# Reading a Loop Tyrosine and Its Basic Neighbours on a MerR-Family Regulator

The residue that stands out at this site is a tyrosine, held in a loop between a glycine and an arginine. The target is a MerR family transcriptional regulator from Actinomycetota, one of a family of DNA-binding proteins that control transcription. More arginines and a lysine lie near the tyrosine, so the surface offers an aromatic ring and a good deal of positive charge.

Target: MLTVGRIAAATGLSPKAVRLYEAHGLIDPPERTAAGYRTYTDDAVPVLGFIRQAQALGLSLKEIKDILDLQRSGEQPCRLVTDLLDKHLADIDRRIADLEALRATLQRARAQADQAADRGDEALVCRIIENAAPAIH

The binder is a 65-residue minibinder made of three helices.

Starting binder: GRPDRIRKIARLFDEAIDLVMDKDPELVDILFAALQYFQENYGNFTDEQVEALIEILEELIEENQ

Co-folded model of the target and the binder:
Amino acid sequence: MLTVGRIAAATGLSPKAVRLYEAHGLIDPPERTAAGYRTYTDDAVPVLGFIRQAQALGLSLKEIKDILDLQRSGEQPCRLVTDLLDKHLADIDRRIADLEALRATLQRARAQADQAADRGDEALVCRIIENAAPAIH
Amino acid sequence: GRPDRIRKIARLFDEAIDLVMDKDPELVDILFAALQYFQENYGNFTDEQVEALIEILEELIEENQ
């Protein structure tokens, strides 16, 4: 049986994080000692480790709770987990595309500045931002 | 008795932490550090020290309600 400080240390979490997970229903309320303090079993260590790892992958506490609730109901959460990961990968792909479009816009502006400098028209360089437009899509 | 006072301190720590968890992160850290120390060492506290801790926690709770 572990105190909140000891189970937090064992899982690489803060005591605040452990209490927050309890408050959001990610872990069951712990048992209490005779003195009234929360105690955790070693069985909570893998659950807390999973929560920490899932947060590091970018899952929200709500998404993590949905996974844990499904597992606790006796169902297999593997499809839910892969669907959530696919959703986050799609978001990442969308962000990459946006950054590629920005990069292309900056490349056009830089080329226009090079052409203006070759003509000796440094005033046009200041106008490049005014004429540059992000990708519409 | 002393066991009842130790249990009261446990409840007071829970209440104080809950009240300030979203308000004052430095105080939360102090409270968790104090809680861990007390859980591991309360056998070394005198009755006077136990009562002083109760008073401190009760004042902190009152100030943050």
């Amino acid at each position: 049986m572990l105190t909140v400080g000891r189970i937090a240390a064992a899982t690489g979490l803060s005591p605040k994080a452990v209490r927050l997970y309890e408050a959001h229903g990610l872990i069951d309320p712990p048992e209490r000692t005779a003195a009234g303090y929360r105690t955790y079993t070693d069985d909570a260590v893998p659950v807390l480790g999973f929560i920490r790892q899932a947060q590091a992958l970018g899952l929200s506490l709500k998404e993590i709770k949905d996974i844990l609730d499904l597992q606790r109901s006796g169902e297999q959460p593997c499809r839910l987990v892969t669907d959530l990961l696919d959703k986050h990968l799609a978001d990442i792909d969308r962000r990459i595309a946006d950054l590629e479009a920005l990069r292309a816009t900056l490349q056009r502006a830089r080329a226009q500045a090079d052409q203006a400098a070759d003509r000796g028209d440094e005033a046009l360089v200041c106008r490049i931002i005014e004429n540059a437009a992000p990708a519409i899509h | 008795g002393r066991p009842d006072r130790i249990r009261k301190i446990a409840r007071l720590f829970d209440e104080a932490i809950d009240l300030v968890m979203d308000k004052d992160p430095e105080l939360v850290d102090i409270l968790f550090a104090a809680l861990q120390y007390f859980q591991e060492n309360y056998g070394n506290f005198t009755d006077e020290q136990v009562e002083a801790l109760i008073e401190i926690l009760e004042e902190l709770i009152e100030e943050n309600q």

The tyrosine is the target's Y37, flanked by G36 and R38. R32 to A35 lead up to it in the same loop, T3 lies in another loop, and V4, G5, R6, P15, K16, R19 and L20 sit in helices. Structures and outcomes here are all computed, and real binding could turn out differently.

Each step changes the reference, the best design so far. The starting binder is the first reference, and its predicted placement on the target is too uncertain to assign contacts.

## Helix 1 and Helix 2

Step 1 makes the changes D14E, in helix 1, and Q39L, in helix 2. What the old residues touch is unclear. Put simply, the pair is predicted to make this binder stick to the target less tightly, and the reference stays. The new placement is also uncertain. D14E keeps the charge on a longer side chain, while Q39L gives up polarity; the contacts cannot say which matters.

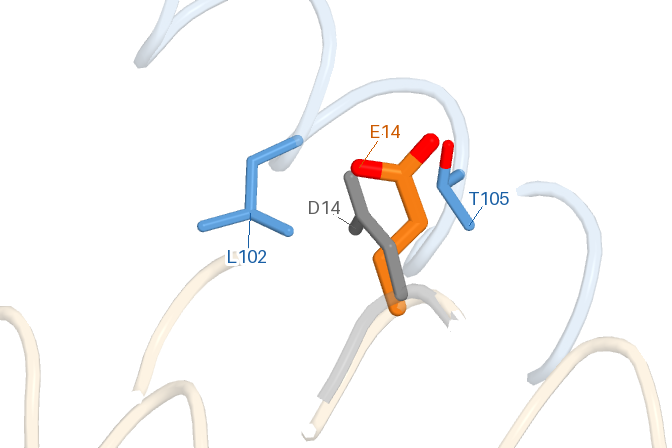
Close-up of D14E, with the old side chain gray, the new one orange and the target's L102 and T105 blue. Throughout, dashed lines are the polar contacts of just the one model drawn; the text follows the consensus of the predictions, so the two can differ.

Step 2 changes two helix 1 residues, I6Y and A10I, neither with a readable contact beforehand. For binding to the target, the pair is predicted to be detrimental, so the reference is kept. No reliable contacts appear. Both new side chains are larger, and crowding is one possible reason.

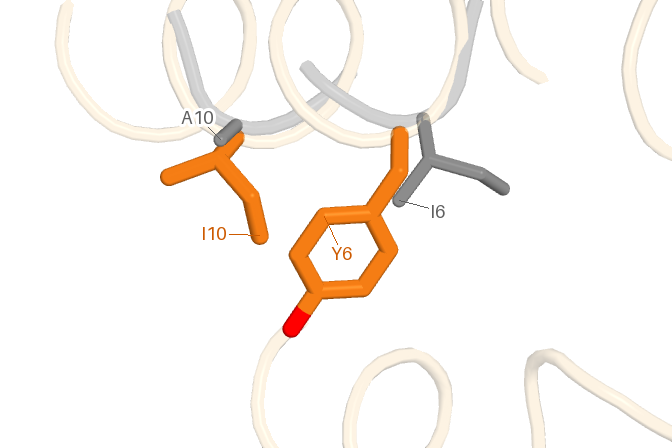
Close-up of I6Y and A10I, with no target residue close enough to be drawn.

Step 3 pairs D18Y in helix 1 with Q39E in helix 2, again from residues whose partners are unknown. With these changes, binding is predicted to weaken, and the reference stands. The new pose is no clearer. D18Y removes a negative charge and Q39E adds one, so a simple count of charge does not explain the result.

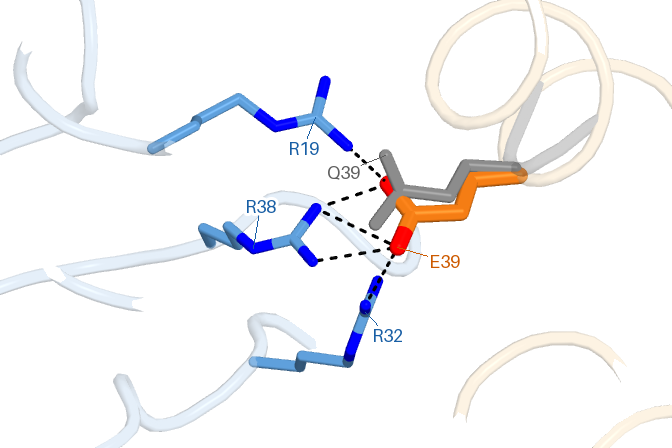
Close-up of Q39E near the target's R19, R32 and R38.

Step 4 works within helix 2: F32W enlarges an aromatic side chain, and Q36F replaces a polar one with an aromatic. The old contacts are unresolved. Put simply, the modelled binder sticks to the target less tightly, and the reference is unchanged. The new contacts are unresolved too; added bulk may be poorly accommodated.

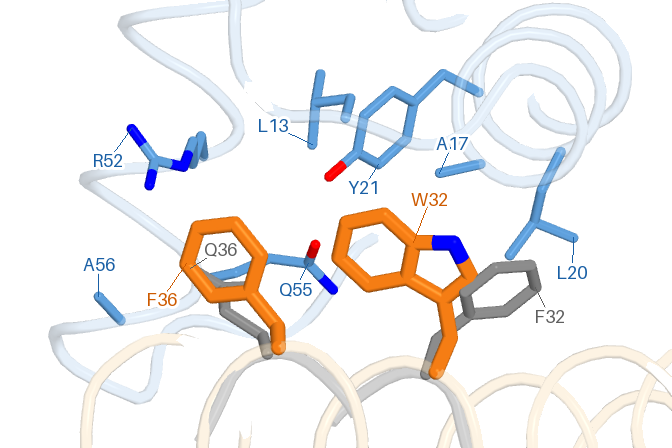
Close-up of F32W and Q36F, with target residues including L13, L20, Y21 and R52.

Step 5 combines R7H in helix 1 with E40F in helix 2. Neither old residue has an assigned partner. For binding to the target, the two together are expected to be detrimental, and they are dropped. Without a dependable pose, the loss cannot be traced to either side chain.

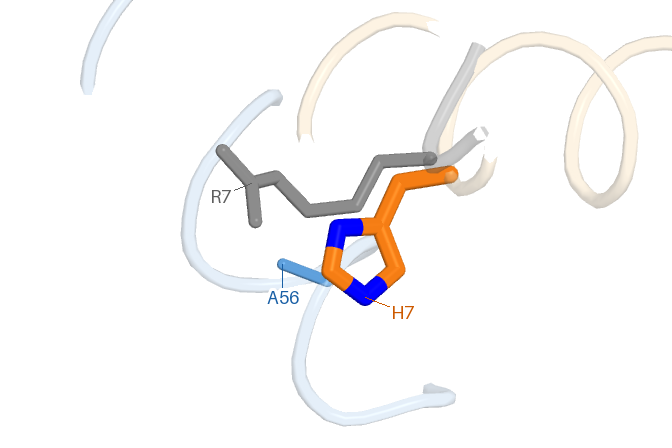
Close-up of R7H beside the target's A56.

Step 6 returns to helix 1 with A10V and I17G, at positions whose contacts are still unknown. With both in place, binding is predicted to weaken, and the reference remains. No contact explains this, though glycine generally makes a helix less stable.

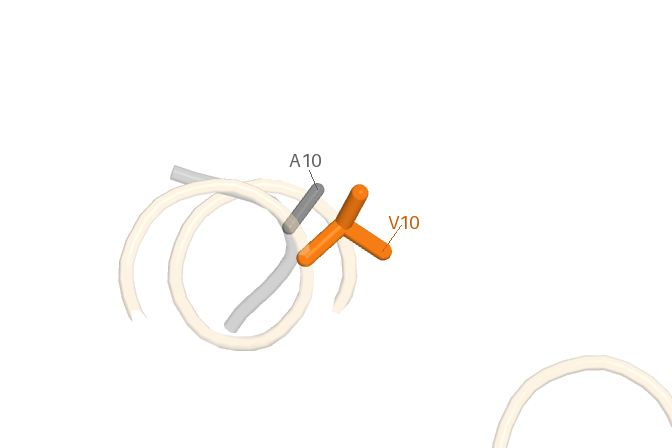
Close-up of A10V, with no target residue near enough to be drawn.

Step 7 brings R7E in helix 1 and E40A in helix 2, where the old partners remain unseen. Put simply, the pair is predicted to make this binder stick to the target less tightly, so it is not carried forward. The new pose is uncertain as well, and the loss has no visible cause.

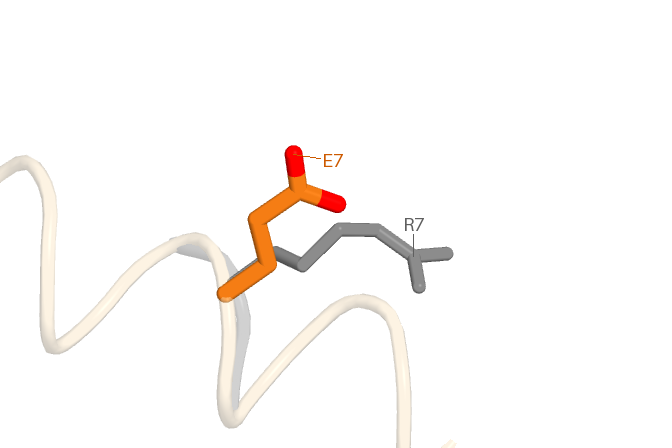
Close-up of R7E, with no target residue near enough to be drawn.

## Where Helix 2 Begins, and Along Helix 1

Step 8 changes P25D at the start of helix 2 and E59K in helix 3. Neither old residue has a contact that can be read. For binding to the target, the pair is predicted to be beneficial, and it becomes the new reference. The pose is now clear enough to show D25 in a salt bridge with the target's K16, while K59 has no lasting contact. Opposite charges plausibly help, but the two changes are not tested apart.

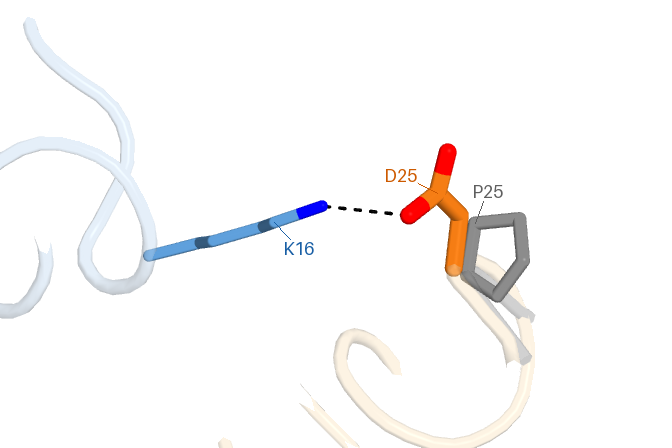
Close-up of P25D beside the target's K16.

Step 9 tries D14E and I17L in helix 1. In the reference, D14 forms salt bridges with the target's R19, R32 and R38, and I17 only grazes R19. With these changes, binding is predicted to weaken, and the reference stays. No dependable contacts remain. Glutamate has the same charge but is longer, which may suit this arginine cluster less well.

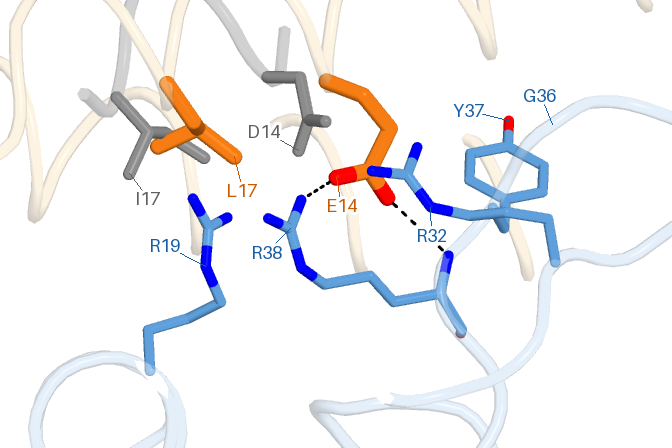
Close-up of D14E and I17L near the target's R19, R32, Y37 and R38.

Step 10 changes two helix 2 residues, D25E and L35Q. D25 pairs with K16, and L35 lies against the target's Y37. Put simply, the modelled binder sticks to the target less tightly, and the reference holds. E25 now has only a marginal contact with K16, Q35 still rests on Y37, and the binder's Y42 gains contact with A35. The weakened charge pairing is a likely contributor.

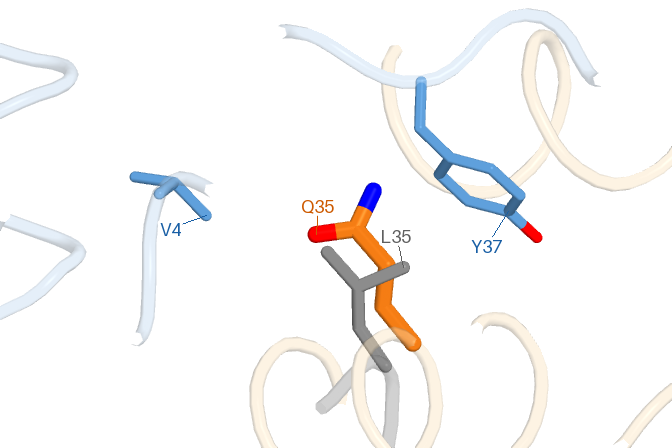
Close-up of L35Q against the target's V4 and Y37.

Step 11 makes I6Y and M21V, both in helix 1. The backbone of I6 hydrogen-bonds to the target's Y37; that of M21 does so to K16, while its side chain covers K16 and L20. For binding to the target, the pair is predicted to be strongly detrimental, and the reference is kept. The pose becomes unreliable. Valine is shorter than methionine and may cover less of K16 and L20, but I6Y could be equally responsible.

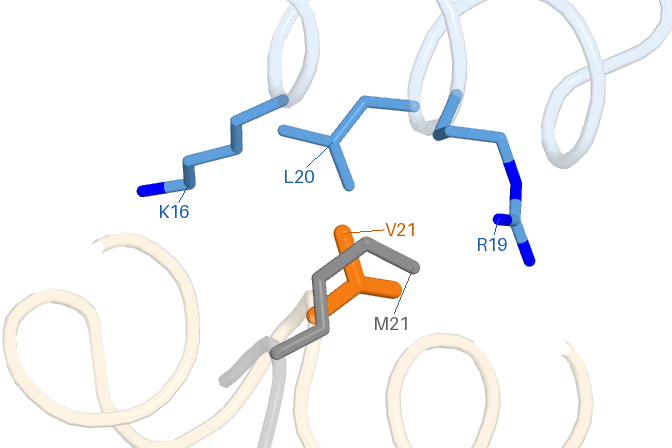
Close-up of M21V near the target's K16, R19 and L20.

## The Middle of Helix 2

Step 12 introduces F32H and Q36E. F32 nestles among the target's V4, P15, K16 and R19, whereas Q36 has slight contact with T3, G5 and R6. With both changes, binding is predicted to weaken, and neither is kept. The new contacts cannot be trusted. Histidine is smaller and more polar than phenylalanine, probably a poorer match for V4 and P15.

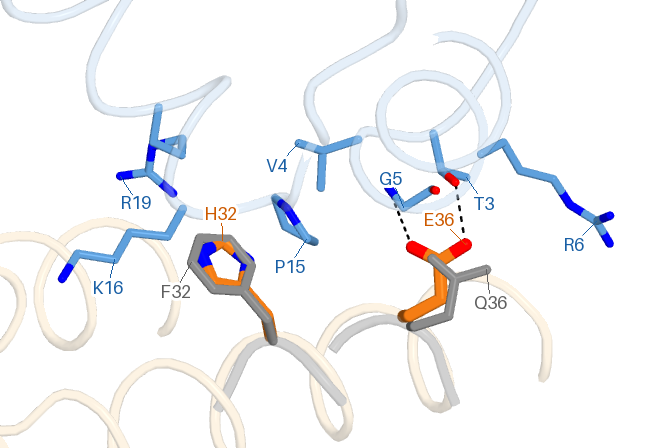
Close-up of F32H and Q36E among target residues including V4, R6, P15 and K16.

Step 13 pairs I9V in helix 1 with F38L in helix 2. I9 makes slight contact with the target's Y37, and F38 rests against it more fully. Put simply, this binder is predicted to stick to the target just as before, and the reference is left as it is. V9 and L38 each keep a light touch on Y37. Both swaps preserve oily character, which may be enough here.

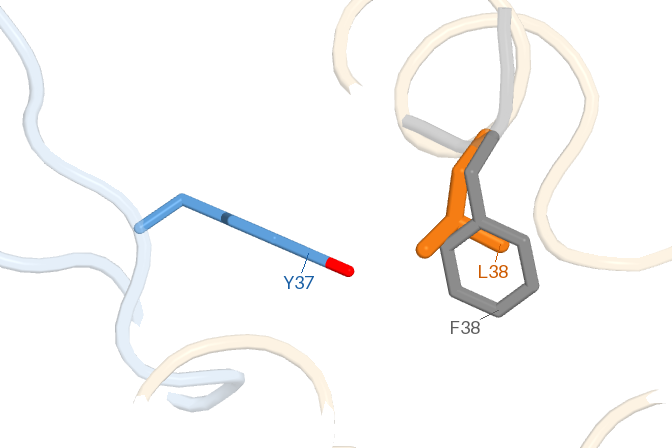
Close-up of F38L beside the target's Y37.

Step 14 combines D25E with L35R, replacing the salt bridge partner of K16 and the leucine against Y37. For binding to the target, the pair is expected to be severely detrimental, and the reference stands. No settled contacts survive. R35 adds positive charge to a site already rich in it, a likely burden alongside the D25E change.

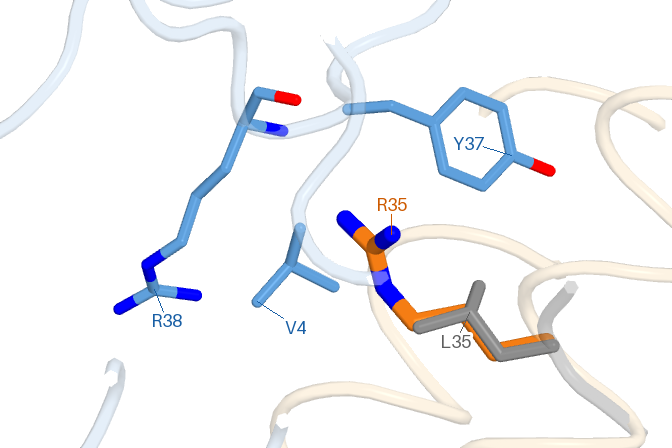
Close-up of L35R near the target's V4, Y37 and R38.

Step 15 changes M21F in helix 1 and D25P in helix 2. M21 contacts K16 and L20 and has its backbone bond to K16; D25 forms the salt bridge with K16. With these changes, binding is predicted to weaken, and the reference remains. F21 covers K16, R19 and L20, but its backbone bond is gone and P25 hardly meets K16. Losing the negative charge opposite K16 probably costs more than the added ring returns.

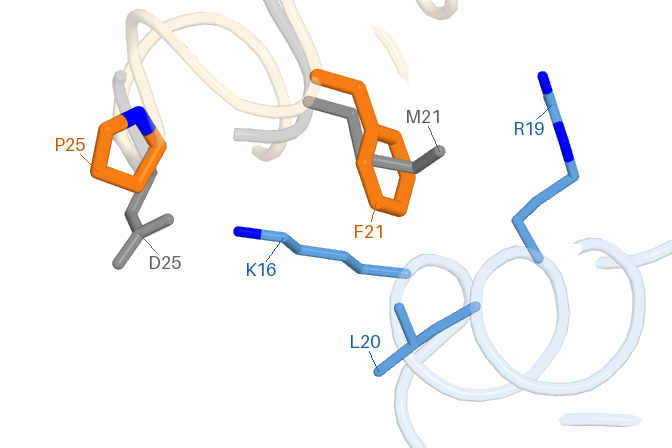
Close-up of M21F and D25P near the target's K16, R19 and L20.

Step 16 trims two oily side chains, F32L and L35V. F32 fills the space around V4, P15, K16 and R19, and L35 meets Y37. Put simply, the pair is predicted to make this binder stick to the target far less tightly, so it goes no further. The pose is no longer dependable. Smaller side chains probably leave contact surface unfilled, though the two losses cannot be separated.

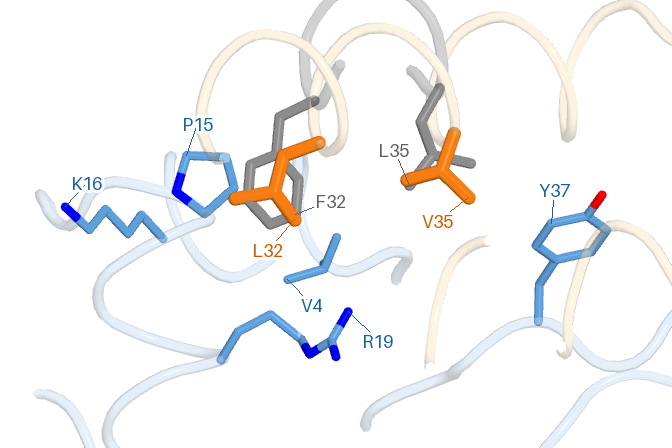
Close-up of F32L and L35V near the target's V4, P15, K16, R19 and Y37.

## Polar and Charged Positions

Step 17 makes E26K and Q36D in helix 2. E26 has no lasting target contact, and Q36 has only slight ones with T3, G5 and R6. For binding to the target, the pair is predicted to be highly beneficial, and it becomes the new reference. D36 now sits against T3, hydrogen-bonds to it, and bonds through its side chain to the backbone of G5. K26 still touches nothing steadily. Elsewhere, the backbone of A10 bonds to Y37, the side chain of Q39 bonds to the backbone of R38, and E40 meets T3. A short acidic side chain seems to suit this spot, though E26K is not ruled out as a contributor.

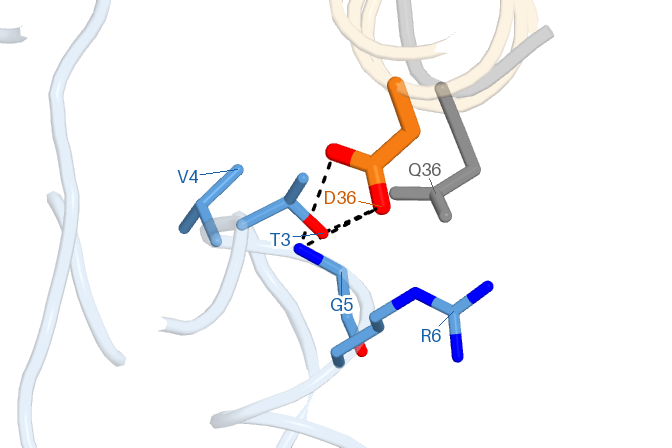
Close-up of Q36D near the target's T3, V4, G5 and R6.

Step 18 tests D14K in helix 1 and E40Q in helix 2. D14 holds its salt bridges with R19, R32 and R38; E40 touches T3 and forms a salt bridge with R6. With both changed, binding is predicted to weaken greatly, and the reference stays. The contacts dissolve into an uncertain pose. Lysine would repel the arginines, and neutral glutamine cannot replace the charge facing R6.

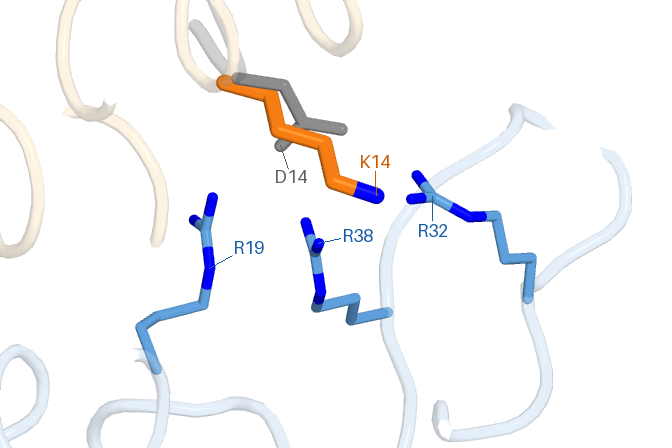
Close-up of D14K near the target's R19, R32 and R38.

Step 19 changes D36R and F38L in helix 2. D36 bonds to T3 and G5, and F38 lies against Y37. Put simply, the modelled binder sticks to the target far less tightly, and the reference is retained. R36 only skims G5, R6 and A9, and L38 has a lighter hold on Y37. I6 gains contact with A35 but loses its backbone bond to Y37, as does A10, and Q39 loses its bond to R38. Positive charge beside R6 is a plausible cause.

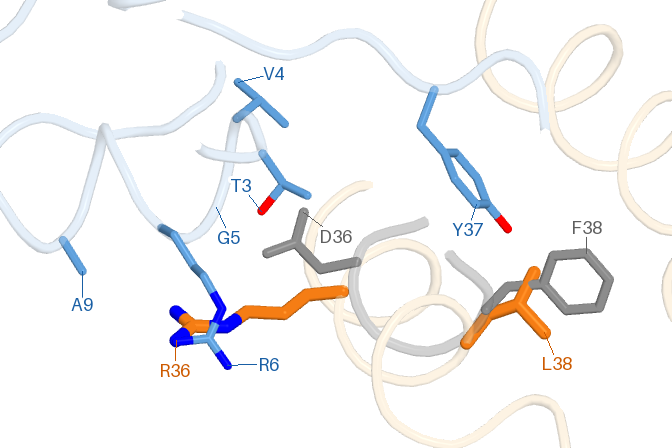
Close-up of D36R and F38L near the target's T3, G5, R6, A9 and Y37.

The best design overall is the one from step 17, carrying P25D, E59K, E26K and Q36D. It is predicted to bind far better than the starting binder, through a confidently modelled interface.

Final binder: GRPDRIRKIARLFDEAIDLVMDKDDKLVDILFAALDYFQENYGNFTDEQVEALIEILEKLIEENQ

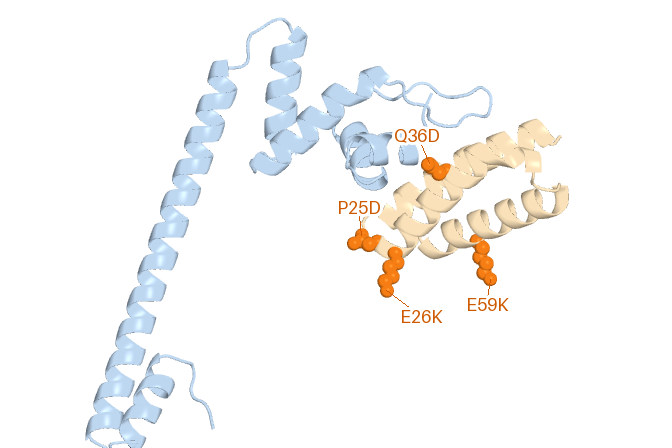
The whole final complex, with the target pale blue, the binder pale orange and the side chains that differ from the start as orange spheres.

## What This Target Wants from a Binder

The predictions favor acidic side chains placed opposite the target's basic ones. D14 faces R19, R32 and R38, D18 faces R19, D25 faces K16, and E40 faces R6. Length seems to matter as well as charge: glutamate at 14 or 25 appears only in weaker designs, though always with a second change. Lysine at 14 is a poor prospect.

Position 36 favors aspartate, which reaches T3 and G5. Glutamate and arginine there both belong to weaker pairs, so neither extra length nor positive charge looks promising.

Between these charges, the predictions favor well-fitted oily side chains. F32 fills the area around V4, P15, K16 and R19, and tryptophan, histidine and leucine all come with losses. L35 suits Y37 better than the glutamine, arginine or valine pairs do, and M21 covers K16 and L20. F38 seems more forgiving, since leucine there, paired with I9V, leaves predicted binding unchanged.

Around Y37, I6 and A10 contribute backbone hydrogen bonds, and Q39 bonds to the backbone of R38. Bulkier residues at 6 and 10, and leucine or glutamate at 39, occur only in weaker pairs. The safest course is to keep these positions, avoid new positive charge near the arginines, and test paired changes singly before assigning credit or blame.